# Remodelling a Nanobody CDR3 Against a DinB-like Domain

The target is a DinB-like domain-containing protein from Paenibacillaceae, and the binder is a nanobody.

Target sequence: MEYGMVNVLDRHLEPVLVMLEQLVEVCPEDIWLDRRRNYWKHVLHAITGIAFWMRQQDETFQLPDFGNGISPDFEDESTASPTMAEVTGYIRQMKDKAVGFLKQLDDSGLLAASAVYPPMTQADVVIMQIRHIQHHIGYCNHILSESGHHTVLWQG

Starting nanobody, numbered sequentially along the chain: QVQLQESGGGLVQAGGSLRLSCAASGHTSSISAVGWFRQAPGKEREFVGAILWRDDSTSYADSVKDRFTISRDNAKNTVYLEMNNLKPEDTAVYYCAASEFAGVPSKYSFMYEYWGQGTQVTVSS

Folding the sequences together gives this model.
């Protein structure tokens, strides 16, 4: 699988996962805790797409559980915030999940229907995660830039 | 961003009908799905139904299936919830929510970035 389309897709997915982890690492604490900006919710929303779409056979979807009434819902203005370390840990868990998902595919398997939403192929699912994660990286980088902080740089 | 405004709530007798509207403004070209949720006093917020922009596919909670219909008007950036054969247990504040990057008409409130302020529906017996 070193030269197949699965490897091409992995080479584009890995950089956005690296950038997402970097968004947590560089975020100032006051930005992280600012409930009006929803910075960590955007990070978590982006990475949870991996959990939802890249499931193993017969796996049920589960939201991350950080305990103590932490809610990822954008509407929940009263939620406590997870720690940066907790979110980084979840991102790393989801990177491992994405690797496992891709390893069970070959190029013909990319054309198979998604078990989550059959009108999409497995290739659609992977490309959608790349687009989804990059979208929220852009949102978080805007928050950093608007606040006078350095953004996370493009990973080639 | 996207701003959402619900309208059409009110008081209705059991067995009656109401149509709620969710008007979207702002960066509406980024909307990929709209969901309806409701919350009765003392209860957790619950999913009602959702519509996906890509293909107009819908999903509904079992408790409202066959009674409620979601539709949209692309020209007006408006989503409708038509509620028929209303029951007292349908009494709640109804919220619309929008997602910029949904792949399915999701029942999970977490998937929606933008929320309206809600409209009250009261069904009298």
């Amino acid at each position: 699988m070193e030269y197949g389309m699965v490897n091409v897709l992995d080479r584009h997915l890995e950089p956005v996962l690296v950038m997402l982890e970097q968004l947590v690492e560089v975020c100032p604490e006051d930005i992280w805790l600012d409930r009006r900006r929803n910075y960590w919710k955007h990070v978590l929303h982006a990475i949870t797409g991996i959990a939802f779409w890249m499931r193993q056979q017969d796996e049920t979807f589960q939201l991350p559980d950080f305990g103590n009434g932490i809610s990822p819902d954008f509407e929940d203005e009263s939620t406590a915030s997870p720690t940066m370390a907790e979110v980084t840990g979840y991102i790393r868990q989801m990177k491992d999940k994405a690797v496992g998902f891709l390893k069970q595919l070959d190029d013909s398997g990319l054309l198979a229907a998604s078990a989550v939403y059959p009108p999409m192929t497995q290739a659609d699912v992977v490309i959608m995660q790349i687009r989804h994660i990059q979208h929220h990286i852009g949102y978080c980088n805007h928050i950093l830039s608007e606040s006078g902080h350095h953004t996370v740089l493009w990973q080639g | 961003q996207v701003q959402l405004q619900e309208s059409g709530g009110g008081l209705v007798q059991a067995g009656g009908s109401l149509r709620l509207s969710c008007a979207a403004s702002g960066h509406t070209s980024s909307i990929s799905a709209v969901g309806w949720f409701r919350q009765a006093p003392g209860k957790e917020r619950e999913f009602v139904g959702a519509i996906l922009w890509r293909d107009d596919s819908t999903s509904y909670a079992d408790s409202v299936k066959d009674r409620f219909t979601i539709s949209r008007d692309n020209a007006k950036n408006t989503v409708y919830l038509e509620m028929n054969n209303l029951k007292p247990e349908d009494t709640a504040v109804y919220y619309c929510a929008a997602s910029e990057f949904a792949g399915v008409p999701s029942k999970y409130s977490f998937m929606y970035e933008y929320w309206g302020q809600g409209t009250q529906v009261t069904v009298s017996s």

Everything reported here is computed rather than measured: the structures are models, and each outcome is decided by how a structure prediction model scores the interface, not by an assay.

## CDR3 against F52, W53 and Y117

Trial 1 tests G103P in CDR3, with the starting nanobody as the reference. The mutation is predicted to be neutral, and the reference stays as it is. G103 has only slight contact with the target's W53, Y117 and M128. P103 packs against W53, M120 and M128, and the binder's M111 also reaches W53. In exchange, D55 loses its hydrogen bond to Y117, V104 its packing on F52, and F110 its packing on P72. These losses may offset what the larger proline side chain gains.

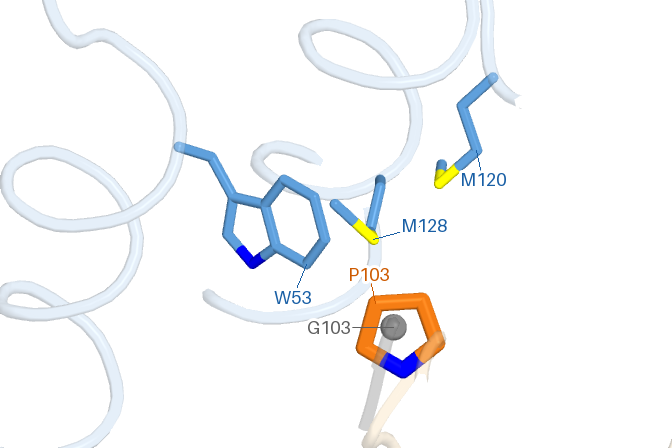
Close-up of G103P, with the old side chain in gray, the new one in orange and the target's W53, M120 and M128 in blue. Dashes in these pictures mark polar contacts in a single prediction; the text goes by what most predictions agree on, which may be fewer bonds.

Trial 2 combines F101Y + G103I + F110M, all in CDR3. Together they are predicted to bind more weakly than the reference, so none is carried forward. In the reference, F101 packs on the target's M128, R131 and H132. F110 sits against T48, L63 and P72, and its backbone hydrogen-bonds to D73. The model does not settle on a reliable placement for the variant, so its new contacts cannot be read. Replacing the aromatic F110 with flexible methionine may cost packing, but the trial cannot separate the three mutations.

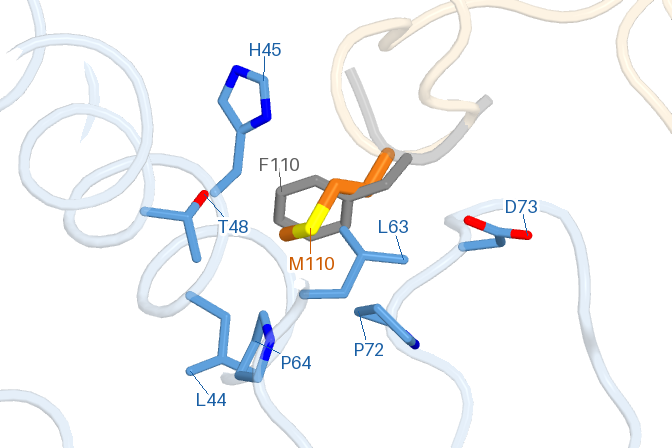
Close-up of F110M beside the target's H45, T48, L63, P72 and D73.

Trial 3 makes a single change, V104Y. On its own it is predicted to diminish binding, and the reference is kept. V104 is a compact residue in CDR3 that packs on the target's F52, W53 and Y117. Tyrosine could in principle stack with these aromatic residues, yet the variant's pose is uncertain. One possible reason is size: the much bulkier side chain may not fit among the neighbors it has in this version of the loop.

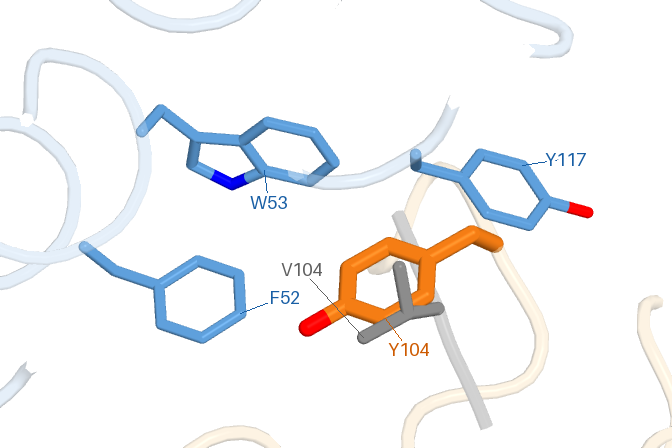
Close-up of V104Y beside the target's F52, W53 and Y117.

## CDR2 beside Y117

Trial 4 moves to CDR2 with S57T. The mutation is predicted to be neutral and is not carried forward. S57 hydrogen-bonds to the target's Y117, whereas T57 only grazes it, although threonine keeps the hydroxyl group. D55 loses its own hydrogen bond to Y117 as well. Elsewhere, the framework residue R45 forms a salt bridge with the target's D73. That new pairing of opposite charges may compensate for the lost polar contacts.

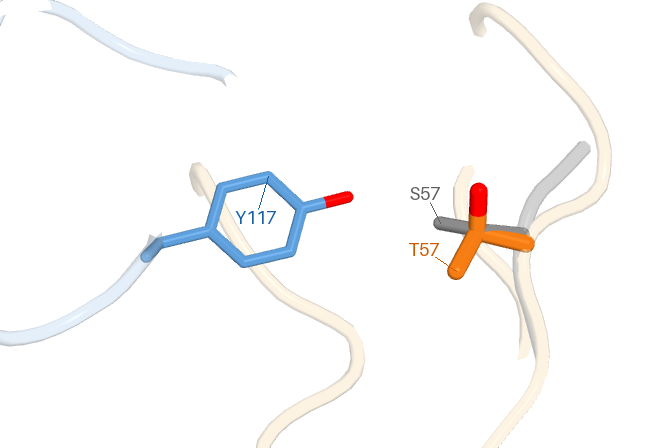
Close-up of S57T beside the target's Y117.

Trial 5 joins D55S in CDR2 to E100Y + S109R in CDR3. The combination is predicted to bind more weakly, and the reference remains unchanged. Before the change, D55 hydrogen-bonds to the target's Y117, E100 to H135 and S109 to D73. The variant has no dependable pose to show what replaces them. Swapping E100 for tyrosine removes a negative charge that can pair well with histidine, which may contribute, but no single mutation can be held responsible.

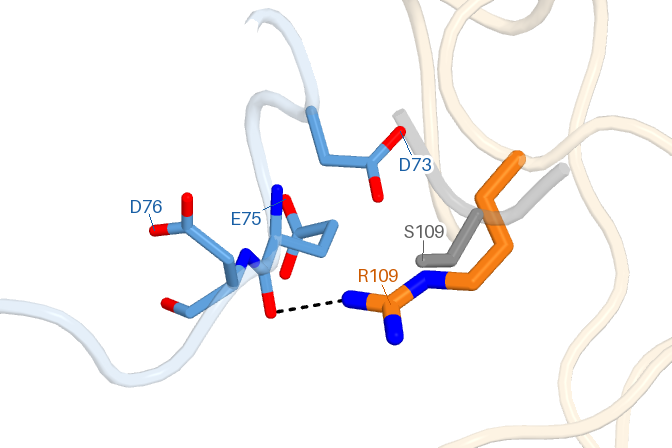
Close-up of S109R beside the target's D73, E75 and D76.

## CDR3 facing the D73–E75 loop

Trial 6 combines Y108P + S109R + E113Q in CDR3. This set is predicted to be strongly deleterious, and the reference stays in place. Y108 packs on the target's F52 and F61, S109 hydrogen-bonds to D73, and E113 both hydrogen-bonds to H45 and packs on H45 and F74. The variant's placement is again unreliable. Proline cannot supply the aromatic ring of Y108, a plausible part of the loss, though the three effects remain entangled.

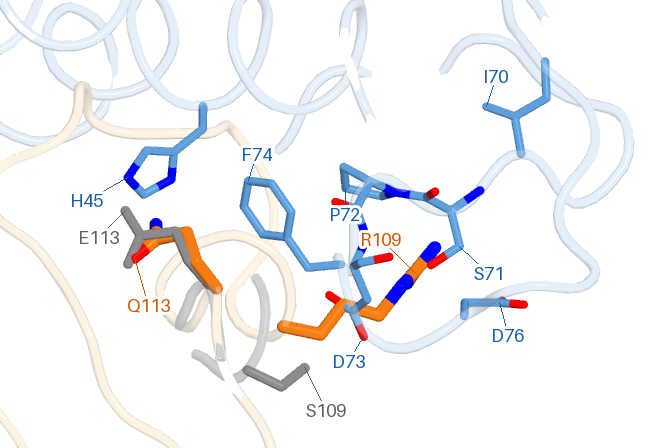
Close-up of S109R and E113Q, with the variant laid onto the earlier design's pose, beside the target's H45, D73, F74 and D76.

Trial 7 brings together V104Y + S109R + F110W, again in CDR3. As a group they are predicted to boost binding, and the design carrying all three becomes the new reference. Y104 packs on the target's W53 and Y117, giving up the F52 contact of V104. R109 forms a salt bridge with D73, packs on D73 and E75, and hydrogen-bonds to the backbone of E75. W110 packs on H45, T48, F52, F61, L63 and D73, while its backbone hydrogen bond shifts from D73 to H45.

Some contacts disappear: R45 with E75, D55 with Y117, and Y108 with F61. The likely benefit is a larger aromatic surface plus a positive charge facing acidic residues. V104Y alone does worse in the starting design, so its value seems to depend on its surroundings, but the trial does not show which partner matters.

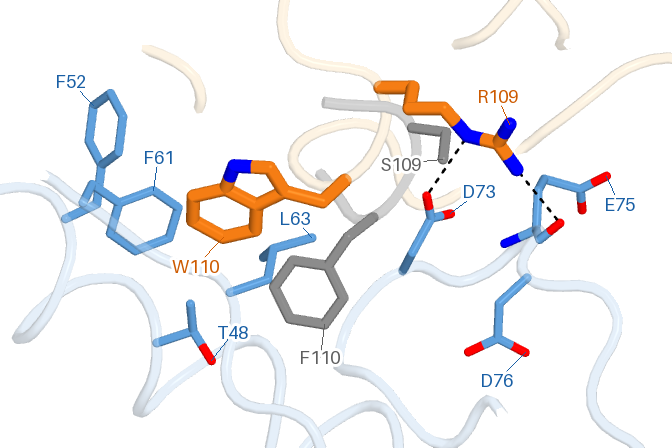
Close-up of S109R and F110W beside the target's T48, F52, F61, L63, D73 and E75.

## CDR3 between W53 and M128

Trial 8 returns to G103P, now in the new reference. Here it is predicted to be beneficial, and it is carried forward. G103 has only a faint contact with the target's M120, while P103 packs on W53, M120 and M128. W110 adds packing on G49 and a backbone hydrogen bond to D73, and R45 regains its contact with E75. Against this, R109 loses its packing on D73 and its hydrogen bond to the backbone of E75, and W110 no longer packs on D73. Proline's extra nonpolar surface is a reasonable explanation, and the neutral result in the starting design suggests that the rest of the loop decides how much it counts.

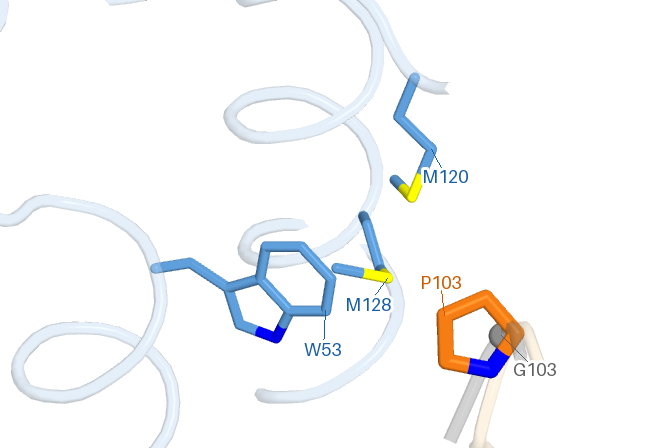
Close-up of G103P in the later design, beside the target's W53, M120 and M128.

## CDR3 across the histidine-bearing helices

Trial 9 combines F101Q + Y108H + E113Y. Relative to the reference, the trio is predicted to bind more weakly, and it is dropped. The contacts do not readily explain this. Q101 still packs on the target's H132 and gains hydrogen bonds to H45 and H132, and H108 still packs on F52. Y113 exchanges E113's contacts with H45 for a hydrogen bond to H42 and packing on H42, while keeping F74. E100 and R109 also gain packing, on H135 and D73. The one loss elsewhere is the backbone hydrogen bond from W110 to D73.

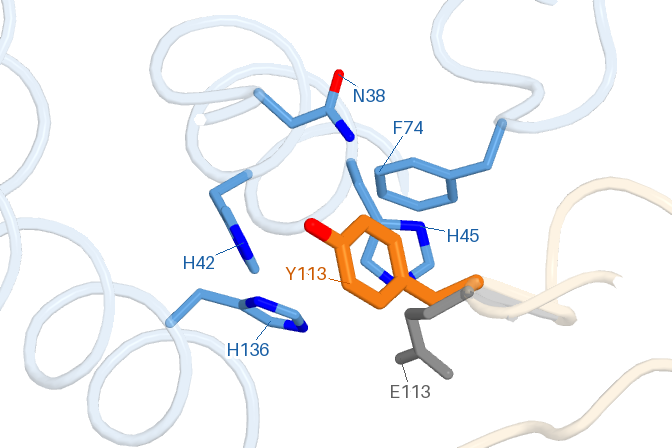
Close-up of E113Y beside the target's N38, H42, H45, F74 and H136.

Trial 10 isolates position 110 with W110T. It is predicted to weaken binding greatly, and the reference keeps its tryptophan. W110 packs on the target's H45, T48, G49, F52, F61 and L63, with backbone hydrogen bonds to H45 and D73. With threonine, no trustworthy pose emerges. The small, partly polar side chain probably cannot fill the space of a large aromatic one.

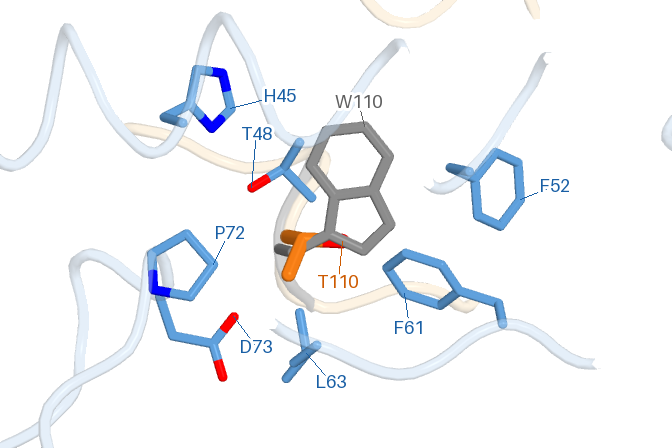
Close-up of W110T, with the variant laid onto the earlier design's pose, beside the target's H45, T48, F52, F61 and L63.

Trial 11 combines E100I + F101I + E113Y. The set is predicted to be severely deleterious, and the reference is retained. E100 hydrogen-bonds to the target's H135 and Y139 and packs on Y139, F101 packs on H132, and E113 engages H45 and F74. The variant's pose is not reliable enough to trace their replacements. Isoleucine at position 100 cannot make the side-chain hydrogen bonds of glutamate, which may account for part of the drop, but the mutations are not separated here.

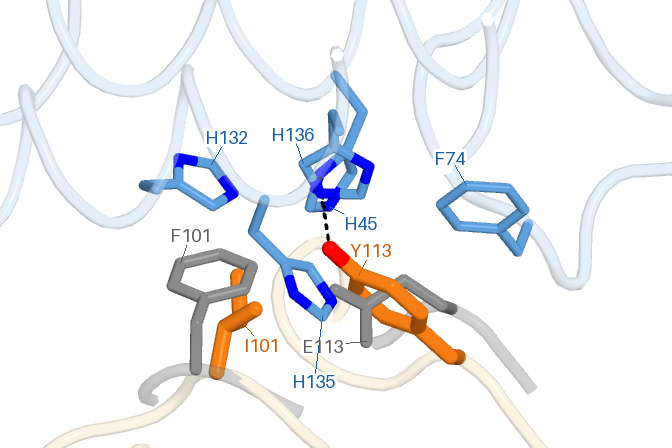
Close-up of F101I and E113Y beside the target's H45, F74, H132, H135 and H136.

Trial 12 tests F101I alone. By itself it is predicted to diminish binding, so F101 stays. Both F101 and I101 pack on the target's H132, and no other contact changes. The loss of the aromatic ring against histidine is a plausible cause, but the contact list alone does not demonstrate it.

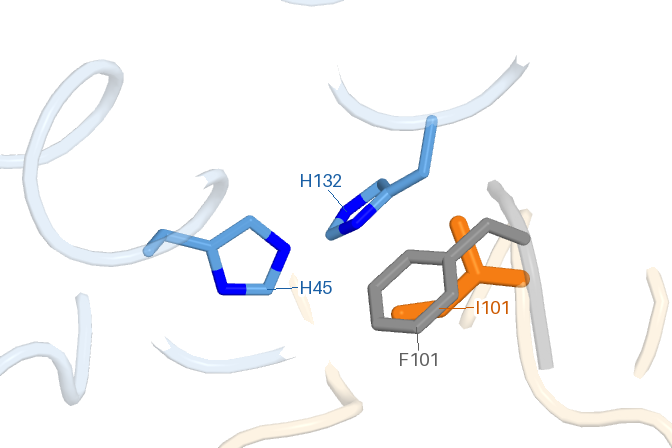
Close-up of F101I beside the target's H45 and H132.

Trial 13 replaces an acidic residue with an aromatic one, E113F. The mutation is predicted to bind more tightly, and it enters the reference. E113 hydrogen-bonds to the target's H45 and packs on H45 and F74. F113 gives up the hydrogen bond but keeps both packing contacts and extends them to N38, K41 and H42. Broader aromatic packing appears to outweigh the lost polar contact.

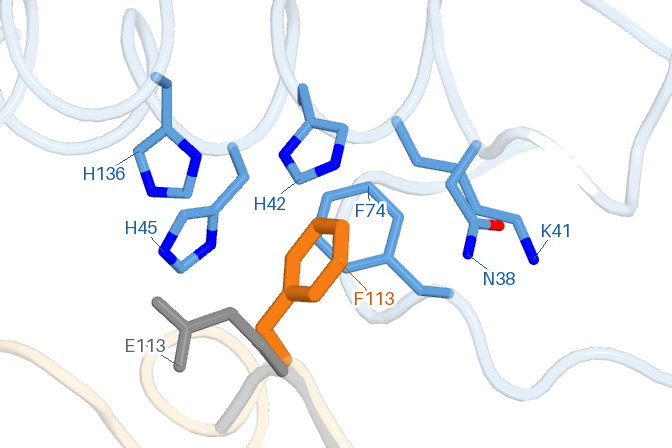
Close-up of E113F beside the target's N38, K41, H42, H45 and F74.

Trial 14 tests Y104D. It is predicted to bind far more weakly, and Y104 is kept. Y104 packs on the target's W53 and Y117, while the aspartate variant yields no reliable pose. A small, negatively charged side chain is a poor substitute for an aromatic ring beside two aromatic residues, which probably explains much of the loss.

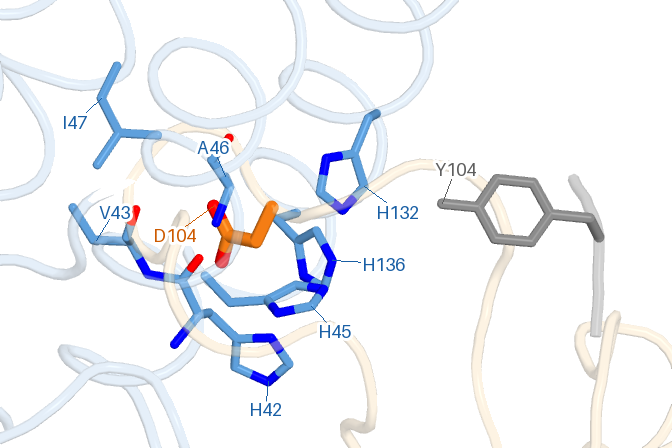
Close-up of Y104D, with the variant laid onto the earlier design's pose, beside the target's H42, H45, H132 and H136.

Trial 15 revisits position 113 with F113L. The change is predicted to be highly deleterious, and F113 remains. L113 still packs on the target's H45 and F74 and picks up H136, but it loses N38, K41 and H42. The salt bridge between R45 and the target's E75 also disappears. Leucine is nonpolar too, so the smaller side chain and missing aromatic ring are the likelier problem.

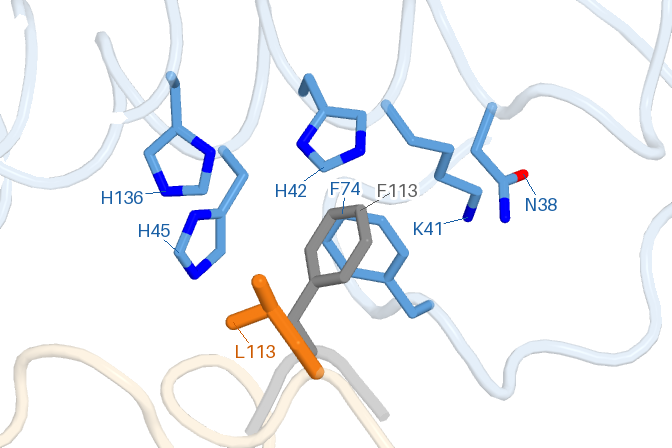
Close-up of F113L beside the target's N38, K41, H42, H45, F74 and H136.

The best design overall is the one from trial 13. It carries G103P + V104Y + S109R + F110W + E113F and is predicted to bind far more tightly than the starting nanobody, with a confident modelled interface.

Final nanobody sequence: QVQLQESGGGLVQAGGSLRLSCAASGHTSSISAVGWFRQAPGKEREFVGAILWRDDSTSYADSVKDRFTISRDNAKNTVYLEMNNLKPEDTAVYYCAASEFAPYPSKYRWMYFYWGQGTQVTVSS

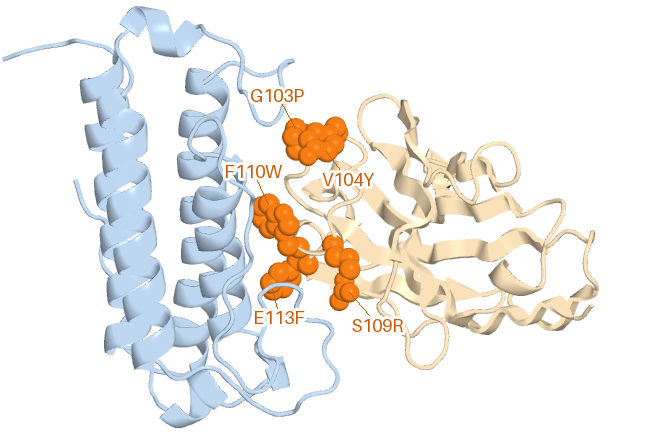
The whole final complex, with the target in pale blue, the binder in pale orange and the side chains that differ from the start as orange spheres.

## What this target wants from a binder

The predictions favor a CDR3 rich in aromatic side chains. Position 110 should hold a large one: W110 packs on the target's H45, T48, G49, F52 and F61, and threonine there is strongly disfavored. Position 113 favors phenylalanine, which spans N38, K41, H42, H45 and F74. Glutamate is weaker and leucine much weaker, while tyrosine and glutamine appear only in losing combinations.

Position 104 suits tyrosine against W53 and Y117, provided the rest of the loop accommodates it, and aspartate should be avoided. Proline at 103 adds nonpolar contact with W53 and M120, but its benefit appears only in the remodelled loop. F101 is best kept against H132, since isoleucine alone weakens the prediction.

Charge matters at the edges. R109 pairs with D73 in the final model, and the framework's R45 pairs with E75. S109R is never tested alone, however, and it also appears in two losing combinations. E100 reaches H135 and Y139, and Y108 packs on F52. Keeping both is prudent, although their replacements are tested only alongside other mutations.

CDR2 seems less critical. S57T is neutral, and D55's hydrogen bond to Y117 is lost even in trial 7, where predicted binding improves. The safest reading is to protect the aromatic CDR3 core, place positive charge near D73 and E75, and judge each mutation in the loop that will carry it.